Client: My target is type III pantothenate kinase, with this sequence: MLLVIDVGNTNTVMGIYRGESLVKDWRIRTERKTTEDEYNVIVTSLFAIGGIDSGAIRKTVISCVVPPMVTILDSFCRKYLGHIPQWVDARSYTRMPILMHNPSEVGADRIVNAVAAYHKYGKSLIIIDFGTATTFDVISEKGEYLGGAISPGIMIASEALFREASKLPRVEIFERPENVVGKDTIGGIKSGIIFGYAGLVDGIVGRMKEQMDTVPMVLATGGLAPLMANVARSIEKVESSLTLEGLRIISDSFE

The starting design is a 65-residue minibinder: SHQEREIARLIAMTKEQAAKLPDHIKDVVFERIIELMGTDKSNAEKIKILQQNLGAVETAVRGRQ

Here is the predicted structure of the unmutated complex.
């Protein structure tokens, strides 16, 4: 089995693959002050409940944007999994041309998503990732990374509103309001964030489509993608495991 | 039953050892125990998982000493 780990600034996503099939996945908080033994406590607990035998993990692939976690995960894989992890730099993946002024500036996570989506669908794409940031990535019919857009993440925007407006309560973003015209402060905040981001998504996607030669398929990923797919009219499909799939595909290209 | 007593013993030992670890690790351990006990796994399966978790926790505690 293959273990795939995507270490982000806020969350770490893990997946177990048997061949091309995702067997189990987990989302945990990224904690920078962790020893390799403590990381093994987390992994042992997840694997045991999930019915995963760590001895069956033959290869581990890691994408990491959090420098302190590099040493910890390297030590964890060597000590507890018995192998050296493969560190994925998706920017070195040569099978997808990156048509940016400075290709090295594109975040590895954005390239990973593009690789996975094009591999699966084989057409022009707009990929929306509702993560720490809200990102838009445009892929040509030929599988070229054309560029994109970066907006604040939904949770960042919600927290900024609470933090900067002392009279406003912190609001949980779990479900869409029934009506766009909120009838109390909490309802107004939920509406503005959820329907406002739906408008942001539809507006950016609409403008990107006007610049494209082909009609793209519009995909969403990230933890809030299911919620946003219910309100943003431009989202055609949710791909919850896109980043993990991209890391798997890229790792296979280096064999 | 014997298996229920063993489960209680393993939970108590695991919580005691996890309390010696940083709060974010301790909290994960406690959350996973709650999750495990909410599953429909057999008592024998739960014992096996708790033994694995206790072993990992004890190793982490030893690594901090």
């Amino acid at each position: 089995m293959l273990l795939v780990i995507d270490v982000g600034n806020t969350n770490t996503v893990m997946g177990i693959y048997r061949g091309e099939s995702l067997v189990k996945d987990w989302r945990i908080r990224t904690e920078r002050k962790t020893t390799e033994d403590e990381y093994n406590v987390i992994v042992t607990s997840l694997f045991a409940i999930g019915g995963i035998d760590s001895g069956a993990i033959r290869k581990t692939v890691i994408s990491c944007v959090v420098p302190p976690m590099v040493t910890i995960l390297d030590s964890f894989c060597r000590k507890y999994l018995g192998h050296i992890p493969q560190w994925v730099d998706a920017r070195s993946y040569t099978r997808m041309p990156i048509l940016m002024h400075n290709p090295s500036e594109v975040g590895a996570d954005r390239i990973v998503n593009a690789v996975a989506a094009y591999h699966k669908y084989g057409k022009s794409l707009i990929i929306i990732d509702f993560g720490t940031a809200t990102t838009f990535d445009v892929i040509s019919e030929k599988g070229e990374y054309l560029g994109g857009a970066i907006s604040p993440g939904i949770m960042i925007a919600s927290e900024a509103l609470f933090r900067e407006a002392s009279k406003l309560p912190r609001v949980e973003i779990f479900e869409r309001p029934e009506n766009v015209v909120g009838k109390d402060t909490i309802g107004g905040i939920k509406s503005g964030i959820i329907f406002g981001y739906a408008g942001l998504v539809d507006g950016i996607v609409g403008r990107m489509k006007e610049q494209m030669d082909t009609v793209p398929m519009v995909l969403a990923t990230g933890g809030l993608a299911p919620l946003m797919a219910n309100v943003a009219r431009s989202i055609e499909k949710v791909e919850s495991s896109l980043t993990l799939e991209g890391l798997r595909i890229i790792s296979d290209s280096f064999e | 039953s014997h298996q229920e007593r063993e489960i209680a013993r393993l939970i108590a030992m695991t919580k005691e050892q996890a309390a010696k670890l940083p709060d974010h690790i301790k909290d994960v351990v406690f959350e996973r125990i709650i999750e495990l006990m909410g599953t429909d796994k057999s008592n024998a399966e739960k014992i096996k998982i708790l033994q694995q978790n206790l072993g990992a926790v004890e190793t982490a505690v030893r690594g901090r000493q």

How does it sit on the target?

Consultant: All the structures and binding outcomes here come from computational prediction, and none is measured. The binder lays its second and third helices against a helical stretch of the target running from D37 to I49. In the middle, binder I25, V28, A56 and V57 cover the hydrophobic pair V41 and I42 on the target. At one end, binder P22, I25 and A60 surround target E38, which forms a salt bridge with binder R64. Nearby, binder H24 rests on target E31 and hydrogen-bonds to target T34. At the other end, binder R32, E35, L36 and K41 gather around target I49, while the binder's own I49 meets target A48.

Client: With that design as the reference, the first trial is N to P at position 53. Binder N53, in the third helix, only grazes target T44, S45 and A48. What happens?

Consultant: The variant underperforms badly in silico, and no reliable bound arrangement emerges. Proline lacks the backbone NH that a helix needs for hydrogen bonding, so it probably distorts a helix carrying much of the interface. N53 stays.

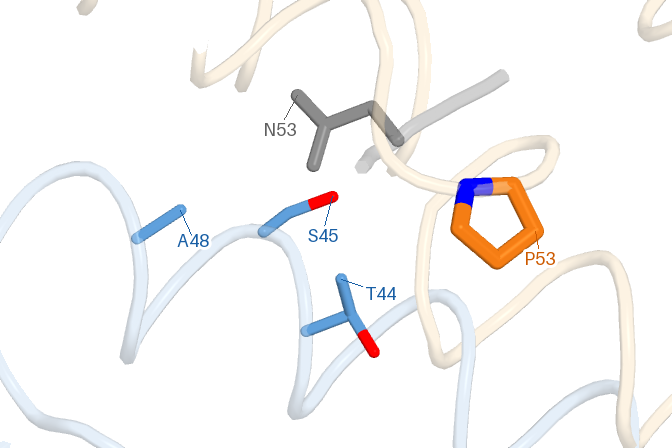
N to P at position 53, overlaid on the reference pose, with the old side chain gray, the new one orange, and target T44, S45 and A48 blue. The close-ups each come from a single predicted structure, whose polar contacts are dashed; the description keeps to bonds found in a majority of the models.

Client: What about A to V at position 60? That alanine, further along the same helix, lies against target D37 and E38.

Consultant: This is computed to be highly unfavorable, so the edit is dropped. The binder can no longer be placed with confidence. The helices likely approach too closely here to admit a branched side chain.

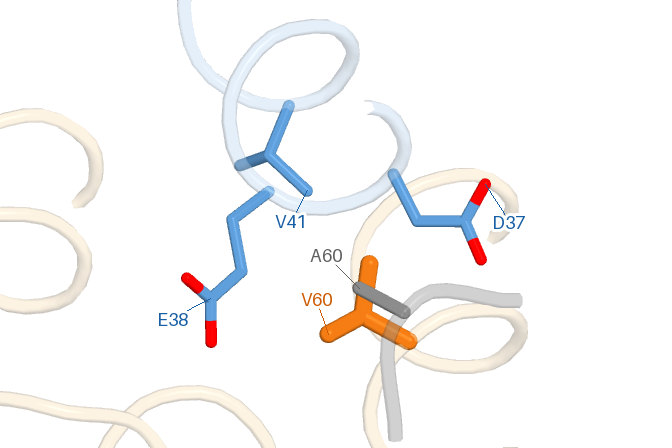
A to V at position 60, with target D37, E38 and V41.

Client: Next door is T to I at position 59, where the threonine brushes target D37 and Y80.

Consultant: That edit is predicted to improve binding, and the variant becomes the reference. Binder I59 settles against target D37. A larger nonpolar side chain may cover this edge of the site more fully, and isoleucine also tends to suit a helix better than threonine.

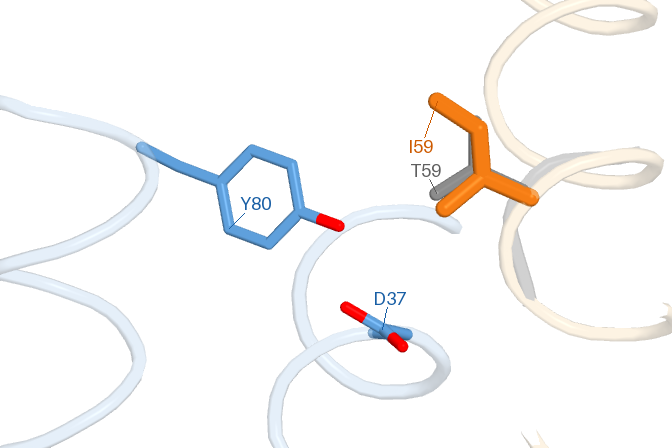
T to I at position 59, with target D37 and Y80.

Client: Now a pair: I to V at position 25 and K to P at position 41. Binder I25, in the second helix, contacts target E38, V41 and I42. K41, in a loop, only skims target I49 in this reference.

Consultant: Together they underperform by a wide margin in silico, and neither is kept. There is no dependable pose to inspect. Valine may leave a gap in the central packing, or proline may bend the loop unfavorably, but this trial cannot separate the two.

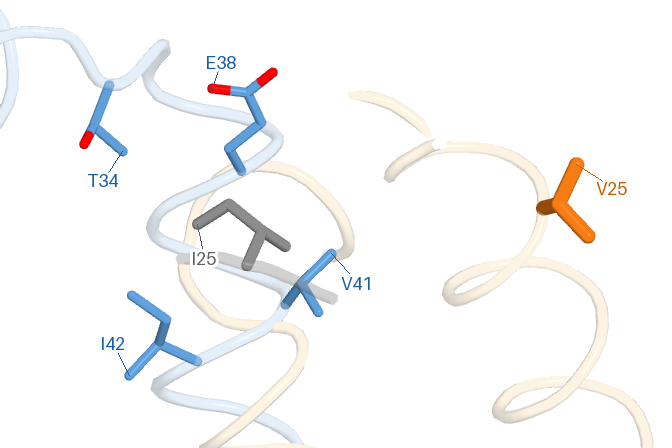
I to V at position 25, overlaid on the reference pose, with target T34, E38, V41 and I42.

Client: How does R to E at position 64 fare? The arginine, near the end of the third helix, lies against target E38 and forms that salt bridge.

Consultant: It is predicted to impair binding, so R64 remains. Binder E64 puts a negative charge close to target E38, presumably trading an attraction for a repulsion.

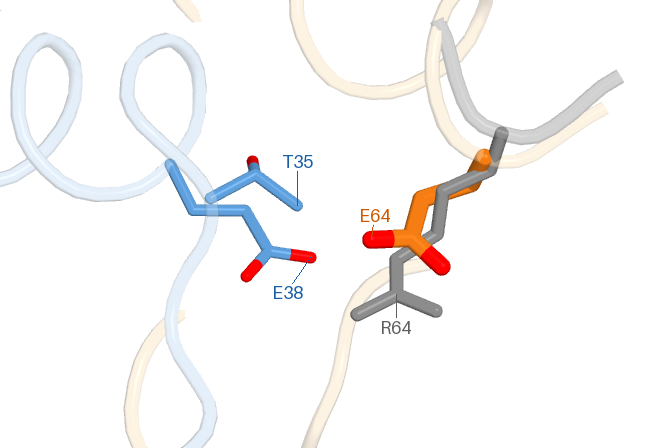
R to E at position 64, with target T35 and E38.

Client: And R to M at position 64, replacing the same partner of target E38 with a neutral residue?

Consultant: The computed effect is strongly unfavorable, and the arginine stays. Methionine finds no lasting contact with the target. Both replacements lose the salt bridge, which suggests that it matters, though the contacts don't explain why methionine costs more than glutamate.

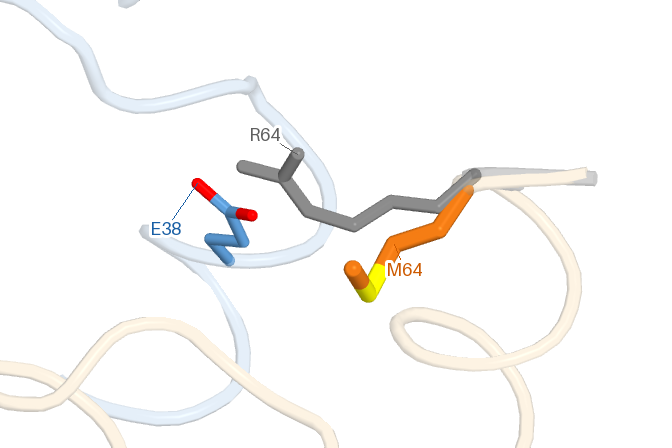
R to M at position 64, with target E38.

Client: The next trial combines L to F at position 21 with A to G at position 56. Binder L21, in a loop, has marginal contact with target E38, and A56, in the third helix, sits on target V41 and T44.

Consultant: A large loss of binding is predicted, and the pair is set aside. The model gives no trustworthy placement. Glycine removes a packing methyl group and loosens helices, while phenylalanine could crowd the loop, so either may be responsible.

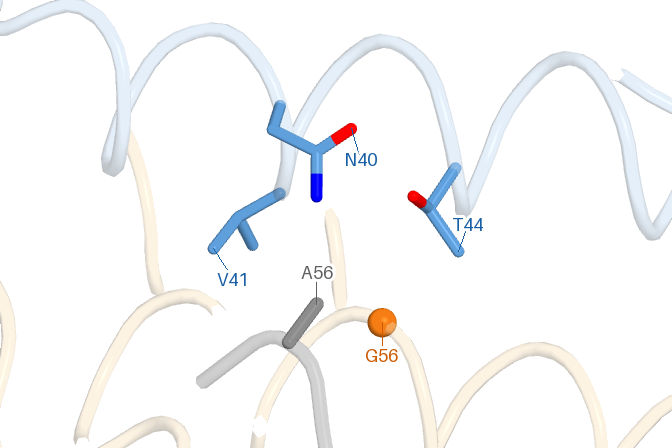
A to G at position 56, with target N40, V41 and T44.

Client: What does L to H at position 21 do alone, given that the leucine hardly reaches target E38?

Consultant: It underperforms severely in silico, leaving the pose uncertain and the reference unchanged. So faint a contact doesn't explain that. Leucine may instead support the binder's own fold near the loop, in a way that polar histidine cannot.

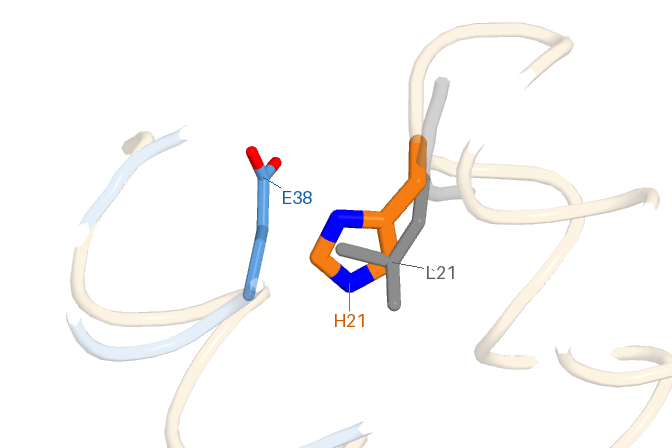
L to H at position 21, with target E38.

Client: Consider P to E at position 22 with Q to E at position 52. The loop proline rests on target E38, and the glutamine, in the third helix, lightly touches target T44 and A48.

Consultant: The combination is computed to be unfavorable and is not carried forward. Binder E22 only grazes target K33 and E38, while E52 keeps the same faint contacts as glutamine. Losing the proline's packing and adding an acid near target E38 is a plausible cause, but the edit at position 52 may contribute.

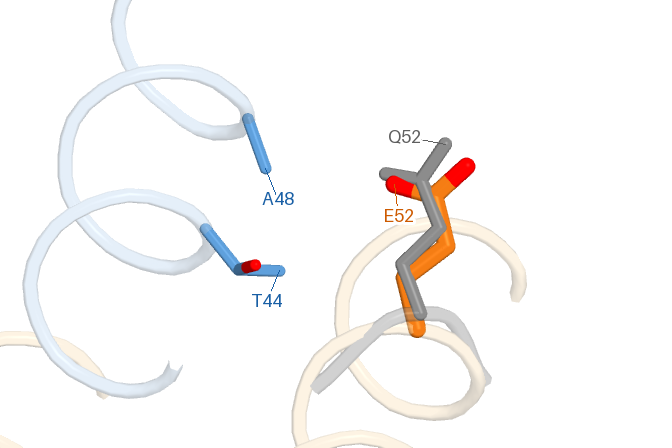
Q to E at position 52, with target T44 and A48.

Client: What about A to T at position 56, the alanine facing target V41 and T44?

Consultant: Binding is predicted to be sharply impaired, so alanine stays. No convincing complex is modelled. Threonine is branched, polar and less comfortable in a helix. Alongside the paired glycine trial, this suggests a snug spot that suits a small, helix-favoring residue.

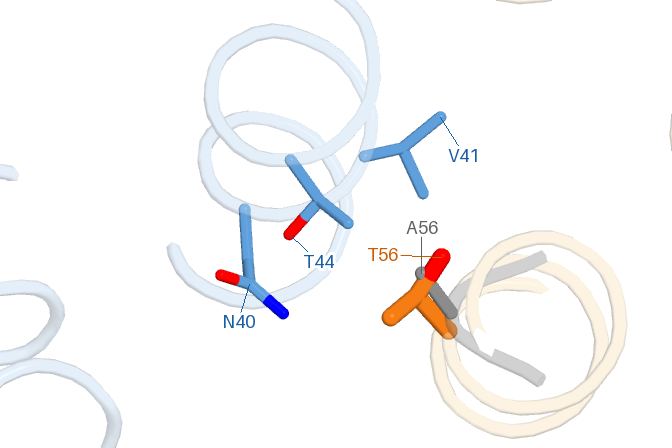
A to T at position 56, with target N40, V41 and T44.

Client: Then comes N to M at position 53. The asparagine still has only glancing contact with target T44, S45 and A48.

Consultant: This variant outperforms the reference in silico and takes its place. Binder M53 lies against target S45, and binder I49 gains contact with target I49. Methionine is flexible and, unlike proline, at home in a helix, so it probably fills space at the interface without disturbing the backbone.

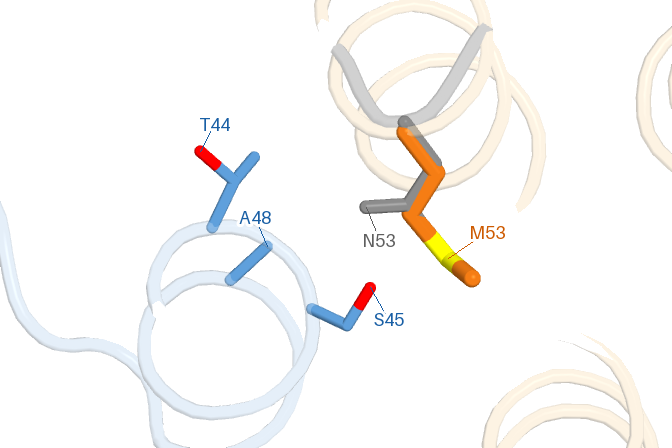
N to M at position 53, with target T44, S45 and A48.

Client: And I to M at position 49 of the binder? That isoleucine, in the third helix, now contacts target A48 and I49.

Consultant: The edit is predicted to impair binding, and isoleucine is retained. Binder M49 holds on to target A48 but loses target I49, and a hydrogen bond from binder K41 to the backbone of target I49 also disappears. Isoleucine's branched shape may help seat this end of the interface.

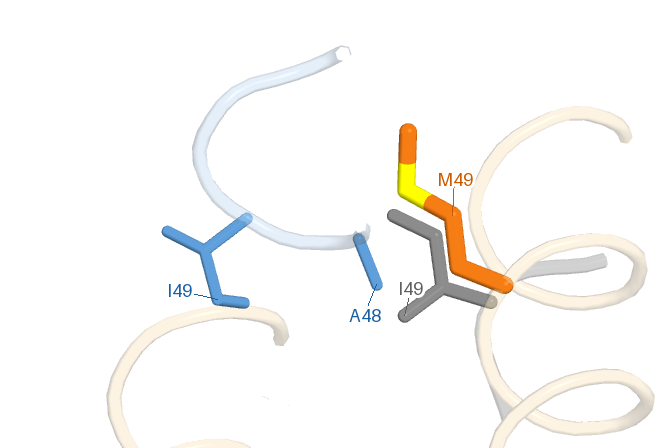
I to M at binder position 49, with target A48 and I49.

Client: Next are P to Y at position 22 and V to S at position 57. The proline leans on target E38, and the valine, in the third helix, on target V41.

Consultant: In silico the pair greatly underperforms, so both edits are discarded. The binder's position becomes unreliable. Serine would give up hydrophobic cover of target V41, and tyrosine could reshape the loop, but neither effect is isolated.

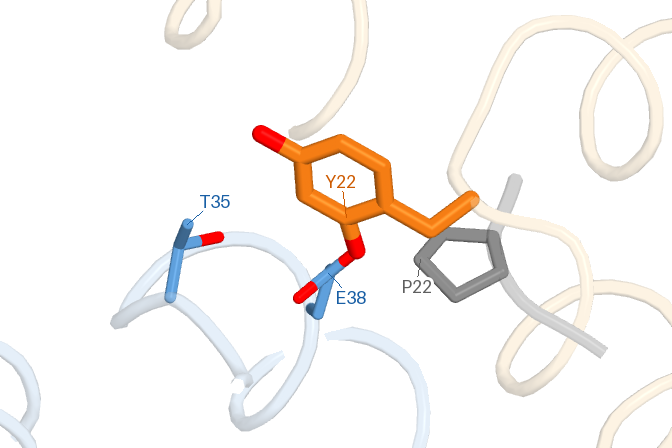
P to Y at position 22, with target T35 and E38.

Client: What of V to F at position 28 with I to E at position 34? Both are in the second helix, where V28 touches target I42 and I34 has no consistent target contact.

Consultant: This pair is computed to be favorable, and both edits enter the reference. Binder F28 spans target I42 and L46, while E34 stays off the interface. Elsewhere, binder Q52 gains packing against target A48, and binder E35 loses its contact with target I49. The ring's wider hydrophobic reach is a likely explanation, although neither edit can be credited alone.

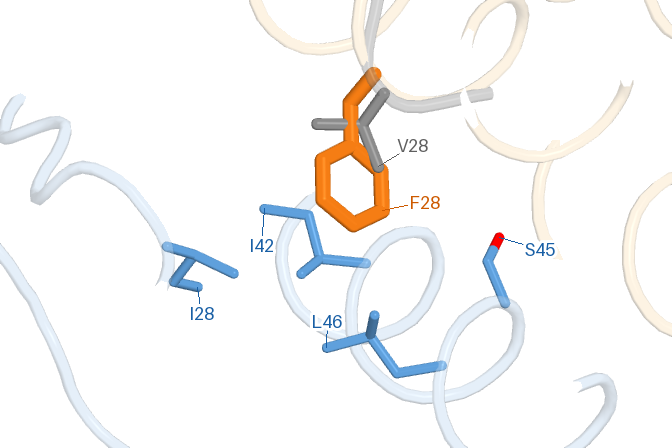
V to F at position 28, with target I28, I42, S45 and L46.

Client: Another pair is M to Q at position 53 and A to N at position 60. The methionine sits on target S45, and the alanine on target D37 and E38.

Consultant: They are predicted to impair binding heavily, and the reference stands. Yet binder Q53 touches and hydrogen-bonds to target S45. Binder N60 hydrogen-bonds to the backbone of target D37 and contacts D37, E38 and V41, and binder E35 regains target I49. These contacts don't explain the loss. Burying polar amides may cost more than their hydrogen bonds repay, or asparagine, like valine, may be too large for position 60.

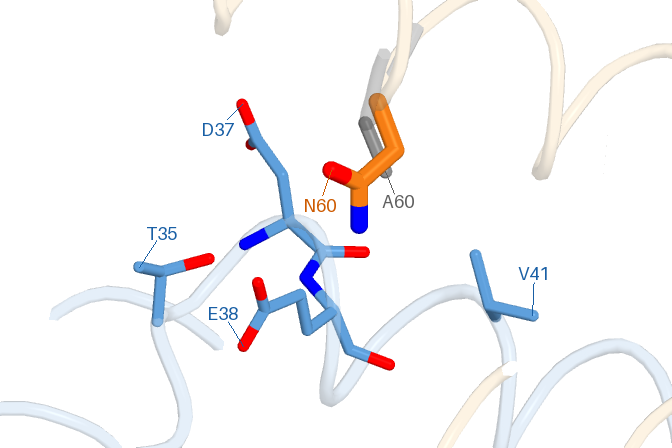
A to N at position 60, with target T35, D37, E38 and V41.

Client: How about I to V at position 59? In the current reference, the isoleucine just brushes target D37 and Y80.

Consultant: Predicted binding is essentially unchanged, so I59 stays. Valine makes the same light contacts, suggesting that isoleucine's extra carbon matters little at this edge.

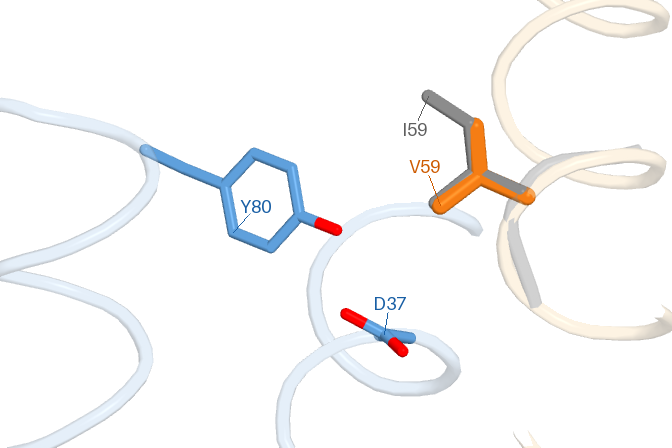
I to V at position 59, with target D37 and Y80.

Client: Which design ranks highest overall?

Consultant: It is the one carrying V to F at position 28, I to E at position 34, N to M at position 53 and T to I at position 59. It far outperforms the starting design in silico, and its interface is predicted with confidence. Its sequence is: SHQEREIARLIAMTKEQAAKLPDHIKDFVFERIEELMGTDKSNAEKIKILQQMLGAVEIAVRGRQ

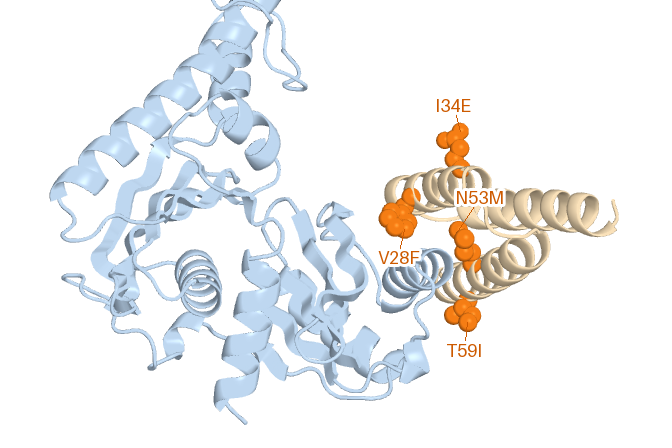
The whole final complex, with the target pale blue, the binder pale orange, and side chains that differ from the start as orange spheres.

Client: So what does this target want from a binder?

Consultant: The predictions favor close, mostly nonpolar packing along the target helix. Binder I25, F28 and V57 cover target V41, I42 and L46, although edits at those positions come only in pairs. Methionine suits binder position 53, opposite target S45, and isoleucine suits position 49, opposite target A48 and I49. At position 59, isoleucine and valine serve about equally. Where the helices come close, at binder positions 56 and 60, alanine is preferred.

Around target E38, the predictions favor a positive partner in binder R64, along with the loop's L21 and probably P22. Hydrogen bonds from binder H24 to target T34, and from binder K41 to the backbone of target I49, flank the modelled site.

The predictions argue against proline within the third helix, larger side chains at the two alanines, and acids beside target E38. They also caution against trading nonpolar packing for polar groups, even when new hydrogen bonds appear.